# Reading a nanobody interface with CheW, swap by swap

The target is the bacterial chemotaxis protein CheW: MGMKDIIMFEIDEERYGFPIDFVREVVEVPKIMPVPETPDFLLGIINLRGEILAVIDTKMRLGLSKTQVDDMSKLIIVESDEHKAGFLVRKLPSVIHIDEEKIVDENFSLSPKVDAKYIAGVVEEEFLVILRPEKLLSVNVD

The starting binder is a 113-residue nanobody: EVQLVESGGGVVQPGGSLRLSCVASRIDLALSVVAWYRQTPGNQRDWLATIVPNWMITYADSVKGRFTVSRDNAKNTVYLQMNSLRPEDTALYYCRDFINNYWGQGTLVTVSS

Here is the predicted structure of the unmutated complex.
């Protein structure tokens, strides 16, 4: 019997999440310094206690429309291997505890808006799409 | 005083390759946003590529697929690998630190038959 902890957030009233093993912290959004000449989903960079990190508009990174940064925004710090960045979400995300046996990793069609390459699995009774943080962090494709 | 020093420029035939280096002193390039630019006489500097800490790299359309940026943190160096060079790539090439807004002196690349 295995339990998987997922940090969950909502985009357009749909549930998405990252496996918590990839999440380092959730913080208030610091002042973002824009970086010109970068993809639209890169909102800029922040200085988090001396560390310079990219800030990614999660909605745009998933191929959806841009989100405005406001006082309800939060930043999920995600790390996989040598890549690390902040993913912008609206509202404080929450942790949910999922039975690993309920995660379906193939033959799902819950969320056609998001490219399947970004999907690690689906928990259909929770209407939750579990994302692949390593794929979302992988922007260095030629 | 922060210094950025470009090197690796030279004369090369069309279709050739060169690797440029940007070495920094008194700043850690692993903690900075570094970009490559180039400039021809009488023109503004053209942006080529940007590397953001922890791996994110973006390229101008004019060089995508031909130019590659990489970083060696142990040497505090950012590289620009230039392949399939064309005469229009002839320019003075600069690196820039966005965080502190410093520029290097430039290294000249000449592509001629």
């Amino acid at each position: 019997m295995g339990m998987k902890d997922i940090i969950m957030f909502e985009i357009d009233e749909e549930r998405y999440g990252f496996p918590i093993d990839f999440v380092r912290e959730v913080v208030e959004v610091p002042k973002i310094m824009p970086v010109p000449e970068t993809p639209d989903f890169l909102l800029g960079i922040i200085n988090l206690r001396g560390e310079i990190l990219a800030v990614i508009d999660t909605k745009m990174r998933l191929g959806l429309s841009k989100t405005q940064v406001d006082d309800m925004s939060k930043l999920i710090i995600v790390e996989s291997d040598e890549h690390k960045a902040g993913f912008l979400v609206r509202k404080l995300p929450s942790v949910i505890h999922i039975d690993e046996e309920k995660i379906v990793d193939e033959n799902f069609s819950l969320s056609p808006k998001v490219d399947a390459k970004y999907i690690a699995g689906v928990v259909e009774e929770e209407f939750l799409v579990i994302l692949r943080p390593e794929k979302l962090l992988s922007v260095n494709v030629d | 005083e922060v210094q950025l020093v470009e090197s690796g420029g030279g004369v090369v035939q069309p279709g050739g390759s060169l690797r440029l280096s940007c070495v920094a002193s008194r700043i850690d390039l692993a903690l900075s946003v570094v970009a490559w630019y180039r400039q021809t006489p009488g023109n503004q500097r053209d942006w080529l590529a940007t590397i953001v800490p922890n791996w994110m790299i973006t390229y101008a359309d004019s060089v995508k697929g031909r130019f590659t940026v990489s970083r060696d943190n142990a040497k505090n160096t950012v590289y620009l690998q230039m392949n399939s060079l064309r005469p229009e790539d002839t320019a003075l090439y600069y690196c820039r630190d966005f965080i502190n807004n410093y520029w290097g002196q430039g290294t000249l690349v000449t592509v001629s038959s």

Residues are numbered sequentially along each chain, without an antibody numbering scheme. Every structure and every effect on binding here is a prediction model's presumably reasonable guess, and none has been measured.

The site on CheW takes in a loop running from M33 to P39, nearby L42, the strand residues I45, I52 and A54, the stretch around H83, and a helix bearing L137, V139 and N140. Much of it is nonpolar.

The starting nanobody leans heavily on CDR2, where P53 meets CheW I52, N54 meets K84, W55 meets H83, M56 lies against L42, I56 and V139, and T58 touches P39 and hydrogen-bonds to the E37 backbone. Elsewhere, binder V33 rests on CheW V35 and I45, W47 on E37, and F98 on P36. Each round is compared with the parent, the best design so far.

## Round 1: I57S

Q: What happens when I57S puts a small, polar side chain into CDR2?

A: The swap is predicted to be harmless. Binder I57 only grazes CheW V139, and serine makes no lasting contact, so there is probably little to lose. With no gain either, the parent stays.

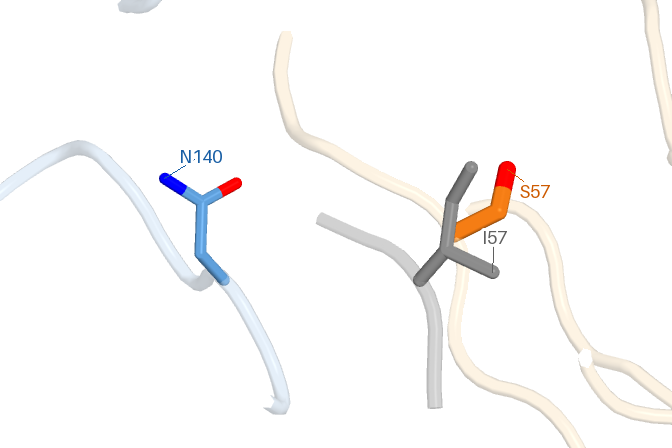
I57S near CheW N140, with the old side chain in gray, the new one in orange and target residues in blue. The close-ups each come from a single predicted structure, whose polar contacts are dashed; the discussion ignores those that don't recur across predictions.

## Round 2: V33L + V52Q + N54D

Q: How does the binder fare with V33L + V52Q + N54D, which enlarges a CDR1 residue and makes two CDR2 residues more polar?

A: It is predicted to bind far more weakly, and the parent is kept. In the parent, V33 sits against CheW V35 and I45, V52 brushes L42, I45 and A54, and N54 lies against K84. The variant cannot be placed reliably, so its contacts are unknown. Leucine might crowd its spot, or glutamine might suit its oily surroundings poorly, but no single swap can be blamed.

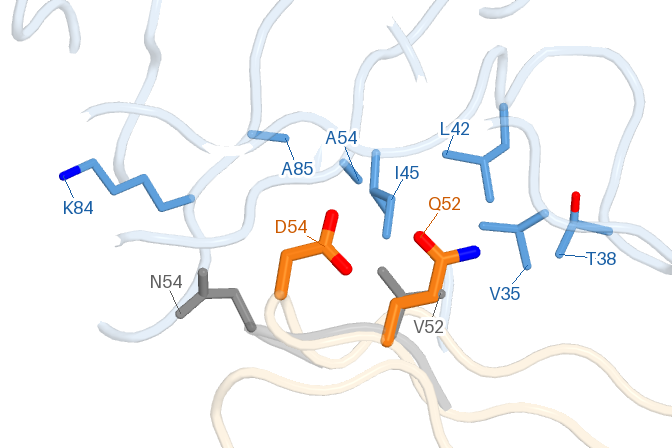
N54D and V52Q, with the variant laid onto the parent's pose, among CheW V35, T38, L42, I45, A54, K84 and A85.

## Round 3: M56L

Q: What does M56L, which trades a flexible CDR2 side chain for a branched one, do?

A: Predicted binding is about the same, and the swap is not kept. Methionine reaches CheW L42, I56 and V139, while the shorter leucine holds only V139. A nonpolar contact with V139 may be most of what this position needs.

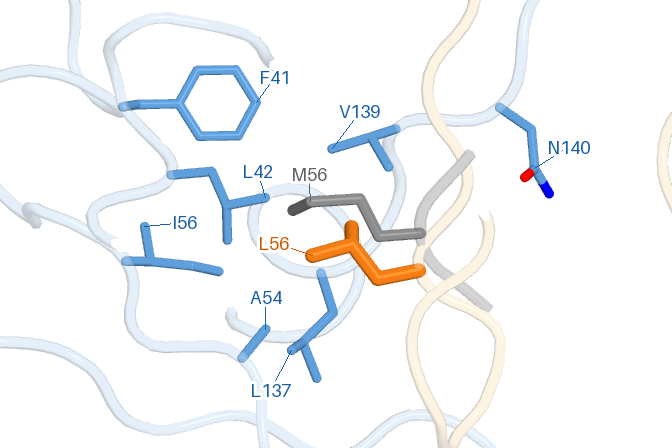
M56L beside CheW F41, L42, A54, I56, L137, V139 and N140.

## Round 4: V33T

Q: What follows from V33T, a CDR1 swap that keeps nearly the same shape?

A: It is predicted to diminish binding, so the parent stands. Binder V33 nestles against CheW V35 and I45, whereas the threonine variant has no dependable pose. Threonine replaces a methyl with a hydroxyl, and those hydrocarbon neighbors offer no hydrogen bond to make up for the water it would shed. That is a plausible source of the loss.

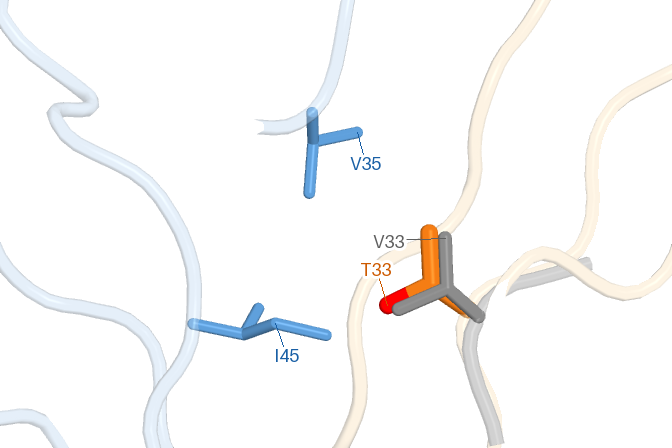
V33T next to CheW V35 and I45.

## Round 5: I57T

Q: How does I57T, which keeps this CDR2 residue branched but adds a hydroxyl, turn out?

A: The modelled interface is neither better nor worse to speak of. Threonine keeps the faint touch on CheW V139 and adds one on N140, while binder I99 picks up M33. Together with round 1, this suggests that the side chain at 57 matters little. The parent is unchanged.

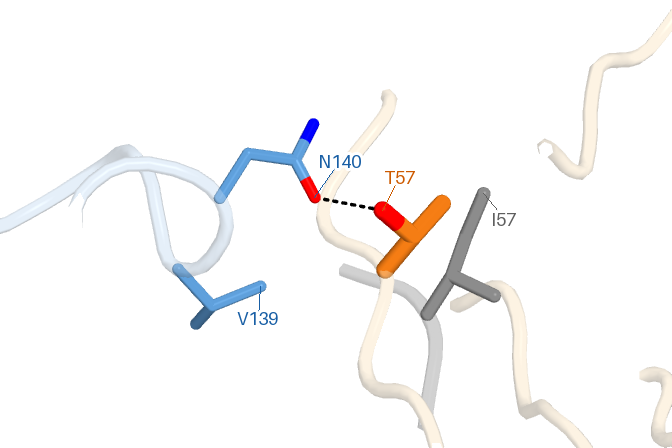
I57T near CheW V139 and N140.

## Round 6: V52S

Q: What is the effect of V52S alone, in CDR2?

A: It is predicted to be very harmful and is discarded. Binder V52 makes only light contact with CheW L42, I45 and A54, yet with serine the model finds no convincing placement. A small polar group may leave a gap over this nonpolar patch, or unsettle CDR2 itself. Light contact does not always mean that a residue is dispensable.

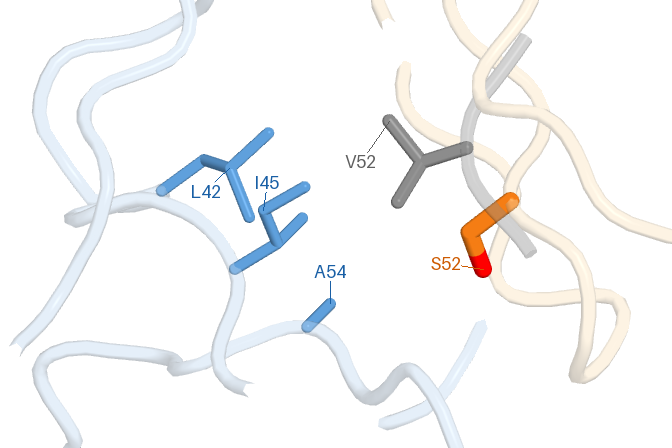
V52S facing CheW L42, I45 and A54.

## Round 7: W55H

Q: What comes of W55H, which exchanges one CDR2 aromatic ring system for another?

A: The modelled interface deteriorates, and W55 stays. Tryptophan lies against CheW H83, while the histidine variant's position is uncertain. The smaller, more polar ring probably cannot supply the same broad contact surface.

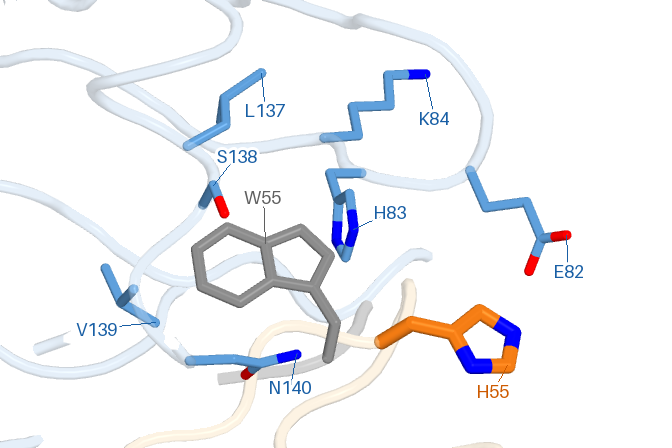
W55H among CheW E82, H83, K84 and L137 through N140.

## Round 8: L31Q

Q: What does L31Q, which brings an amide into CDR1, do to the design?

A: It is predicted to boost binding, and the variant becomes the parent. Leucine only skims CheW I52, whereas glutamine lightly touches G50, E51 and I52. These contacts are too faint to explain much, but a long side chain with a polar tip may suit a spot beside a glutamate and backbone groups.

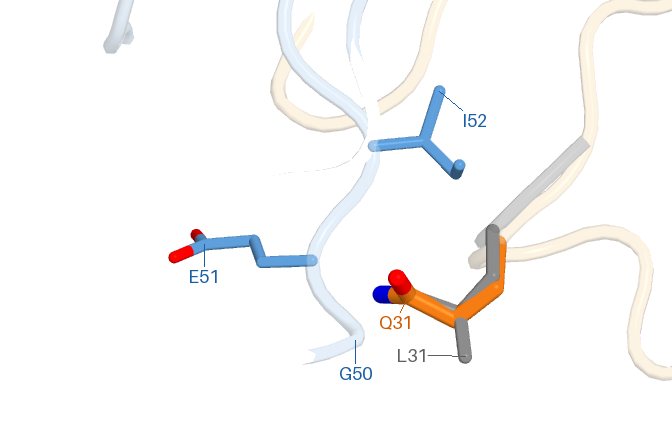
L31Q alongside CheW G50, E51 and I52.

## Round 9: Q31V

Q: And what if Q31V puts a short, branched residue at that CDR1 position?

A: The variant is predicted to bind more weakly, so Q31 remains. Valine loses CheW G50 and E51 and retains just a glancing contact with I52. Binder W55 also loses its hold on H83. Since both leucine and valine trail glutamine, reach and polarity seem useful here.

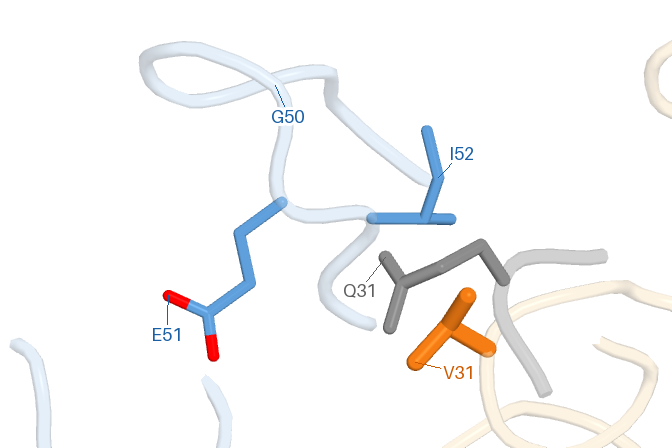
Q31V alongside CheW G50, E51 and I52.

## Round 10: P53V + M56L + T58F

Q: How does CDR2 respond to P53V + M56L + T58F?

A: The modelled interface improves, and all three swaps enter the parent. Binder V53 meets CheW I52 as proline did. L56 keeps L42 and V139 but lets go of CheW I56. Where T58 rests on P39, F58 spreads over T38, P39 and L42. The pose shifts, with binder W55 gaining A85 and N54 leaving K84.

A flat ring covering more of the loop is an appealing explanation, and M56L alone made little difference in round 3. Still, neither P53V nor T58F is tested alone, so the credit belongs to the set.

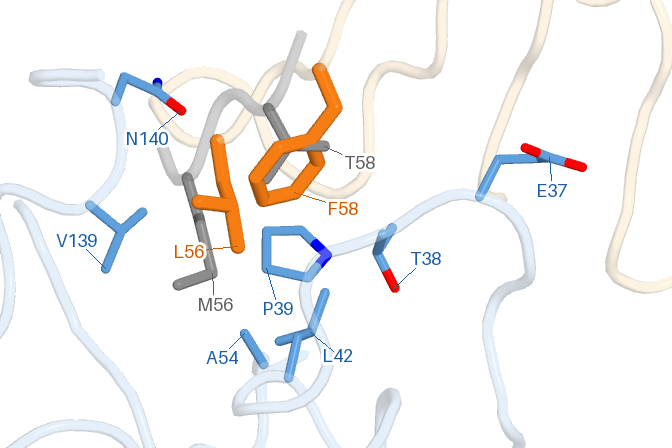
T58F and M56L against CheW E37, T38, P39, L42, A54, V139 and N140.

## Round 11: A30E + V52T + F58D

Q: What about A30E + V52T + F58D, which adds an acid to each of CDR1 and CDR2, plus a hydroxyl to CDR2?

A: The combination is predicted to diminish binding sharply and is dropped. In the parent, A30 has no stable contact, V52 brushes CheW V35, T38, L42 and I45, and F58 covers T38, P39 and L42. The variant yields no trustworthy pose. Aspartate would replace a broad ring with a charge near CheW E37, and threonine would put a hydroxyl among mostly nonpolar residues. Either could hurt, but the three effects cannot be separated.

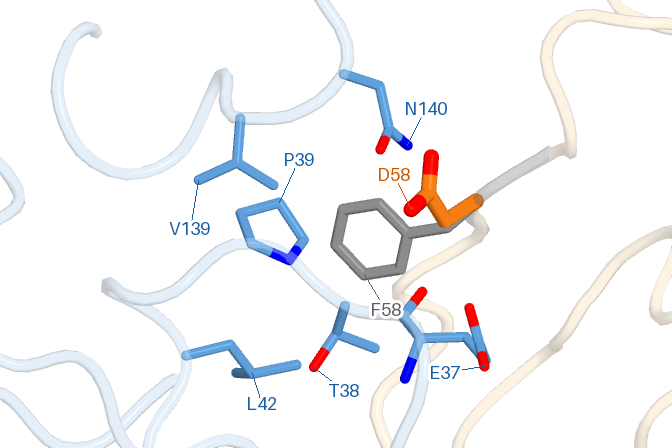
F58D, with the variant laid onto the parent's pose, near CheW E37, T38, P39, L42, V139 and N140.

## Round 12: I99V

Q: What changes when I99V trims one carbon from a CDR3 residue?

A: Predicted binding hardly moves, and the parent keeps I99. Isoleucine contacts CheW M33 and I45, while valine reaches only M33. The extra contact apparently adds little in this parent.

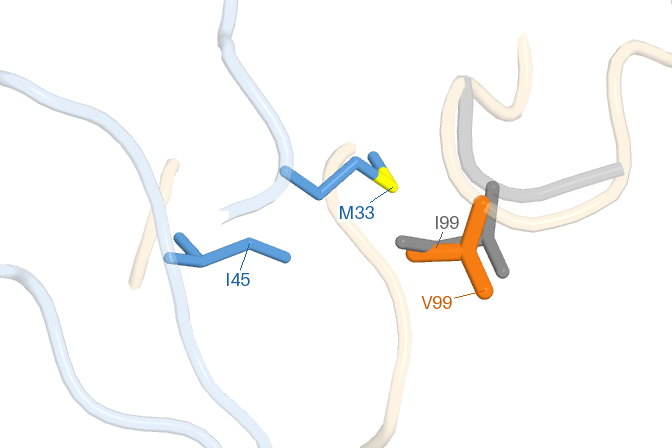
I99V beside CheW M33 and I45.

## Round 13: V53W

Q: How does V53W, which puts a large aromatic into CDR2, play out?

A: The modelled interface deteriorates badly, so V53 is retained. Tryptophan still meets CheW I52, with no new partner to show for its bulk, and binder W55 loses A85. The contacts do not fully explain so large a drop, though the ring may disturb how the loop sits.

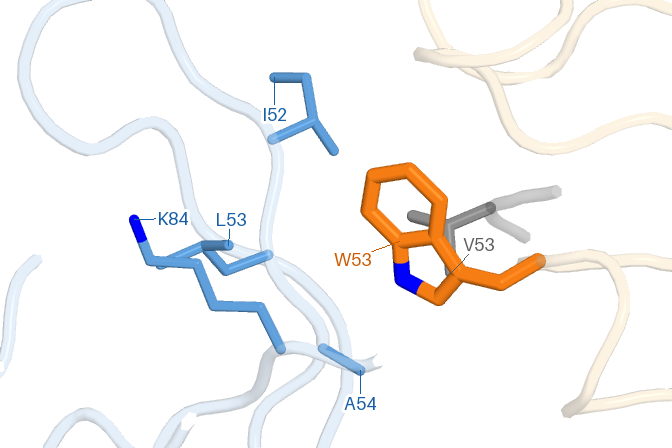
V53W near CheW I52, L53, A54 and K84.

## Round 14: V52I

Q: What results when V52I lengthens a CDR2 side chain by one carbon?

A: This design is predicted to bind more tightly and takes over as parent. Valine only brushes CheW V35, T38, L42 and I45, whereas isoleucine settles firmly against V35. Binder Q31 now hydrogen-bonds to the backbone of CheW I52, F98 gains M33, and I99 gains CheW I52, although L56 loses L42. Slightly more nonpolar volume seems to seat the binder better, which fits the predicted harm from serine at this position.

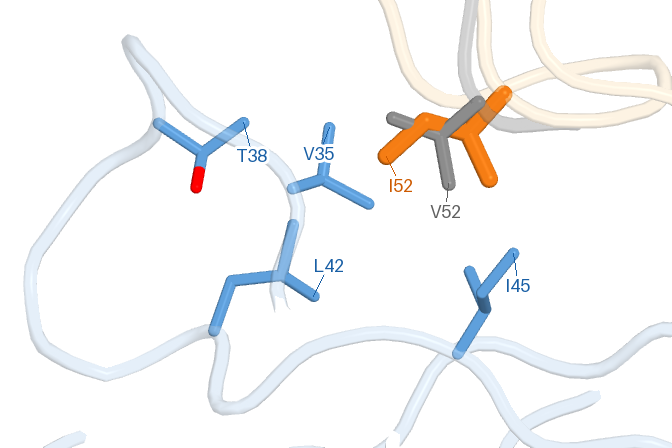
V52I facing CheW V35, T38, L42 and I45.

## Round 15: L56H

Q: What happens when L56H places a polar ring in CDR2?

A: The swap is predicted to be very harmful, and the parent stays. Histidine keeps leucine's contact with CheW V139 and even adds a hydrogen bond to its backbone. However, binder W55 leaves H83 and L137 for CheW L42, A54 and I56, and Q31 loses its hydrogen bond. The new bond apparently cannot pay for rearranging the rest of the interface.

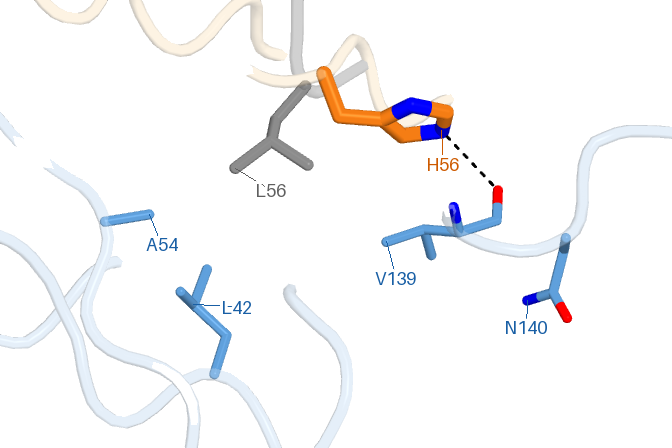
L56H among CheW L42, A54, V139 and N140.

## The resulting design

The best design comes from round 14 and carries L31Q + V52I + P53V + M56L + T58F. It is predicted to bind far more tightly than the start, and its interface is modelled with confidence.

Its sequence is: EVQLVESGGGVVQPGGSLRLSCVASRIDLAQSVVAWYRQTPGNQRDWLATIIVNWLIFYADSVKGRFTVSRDNAKNTVYLQMNSLRPEDTALYYCRDFINNYWGQGTLVTVSS

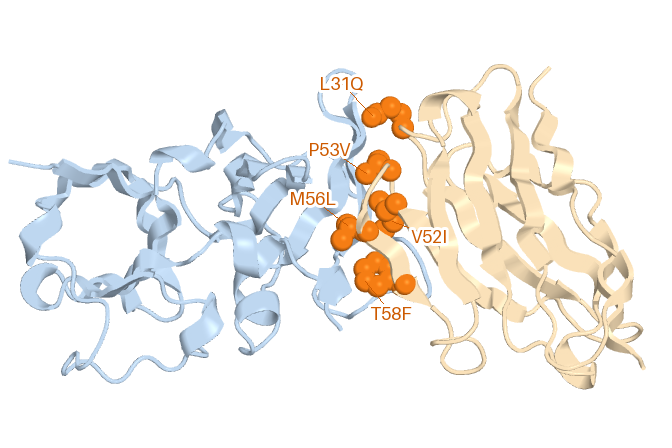
The final complex, with CheW in pale blue, the nanobody in pale orange and side chains that differ from the start as orange spheres.

## What CheW wants from a binder

The predictions favor a largely nonpolar face centered on CDR2. Binder position 52 does best with isoleucine against CheW V35, and 33 with valine against I45. Position 53 suits a compact residue on CheW I52, and 55 a tryptophan against H83 and L137. Position 56 takes leucine or methionine against V139. F58 covers T38, P39, L42 and V139, though its benefit is seen only alongside other swaps.

Around this core, binder F98 lies along CheW M33 to P36, I99 meets I45 and I52, and W47 rests on E37. The favored polar links involve backbone: binder Q31 bonds to the main chain of CheW I52, and the main chain of binder residues 55 and 57 bonds to N140. Position 57 tolerates serine or threonine, and 99 tolerates valine, in the parents tested.

The predictions argue against hydroxyls at binder positions 33 and 52, histidine at 55 or 56, tryptophan at 53, and leucine or valine in place of Q31. They favor a close nonpolar fit, with hydrogen bonds added only where they leave that fit intact.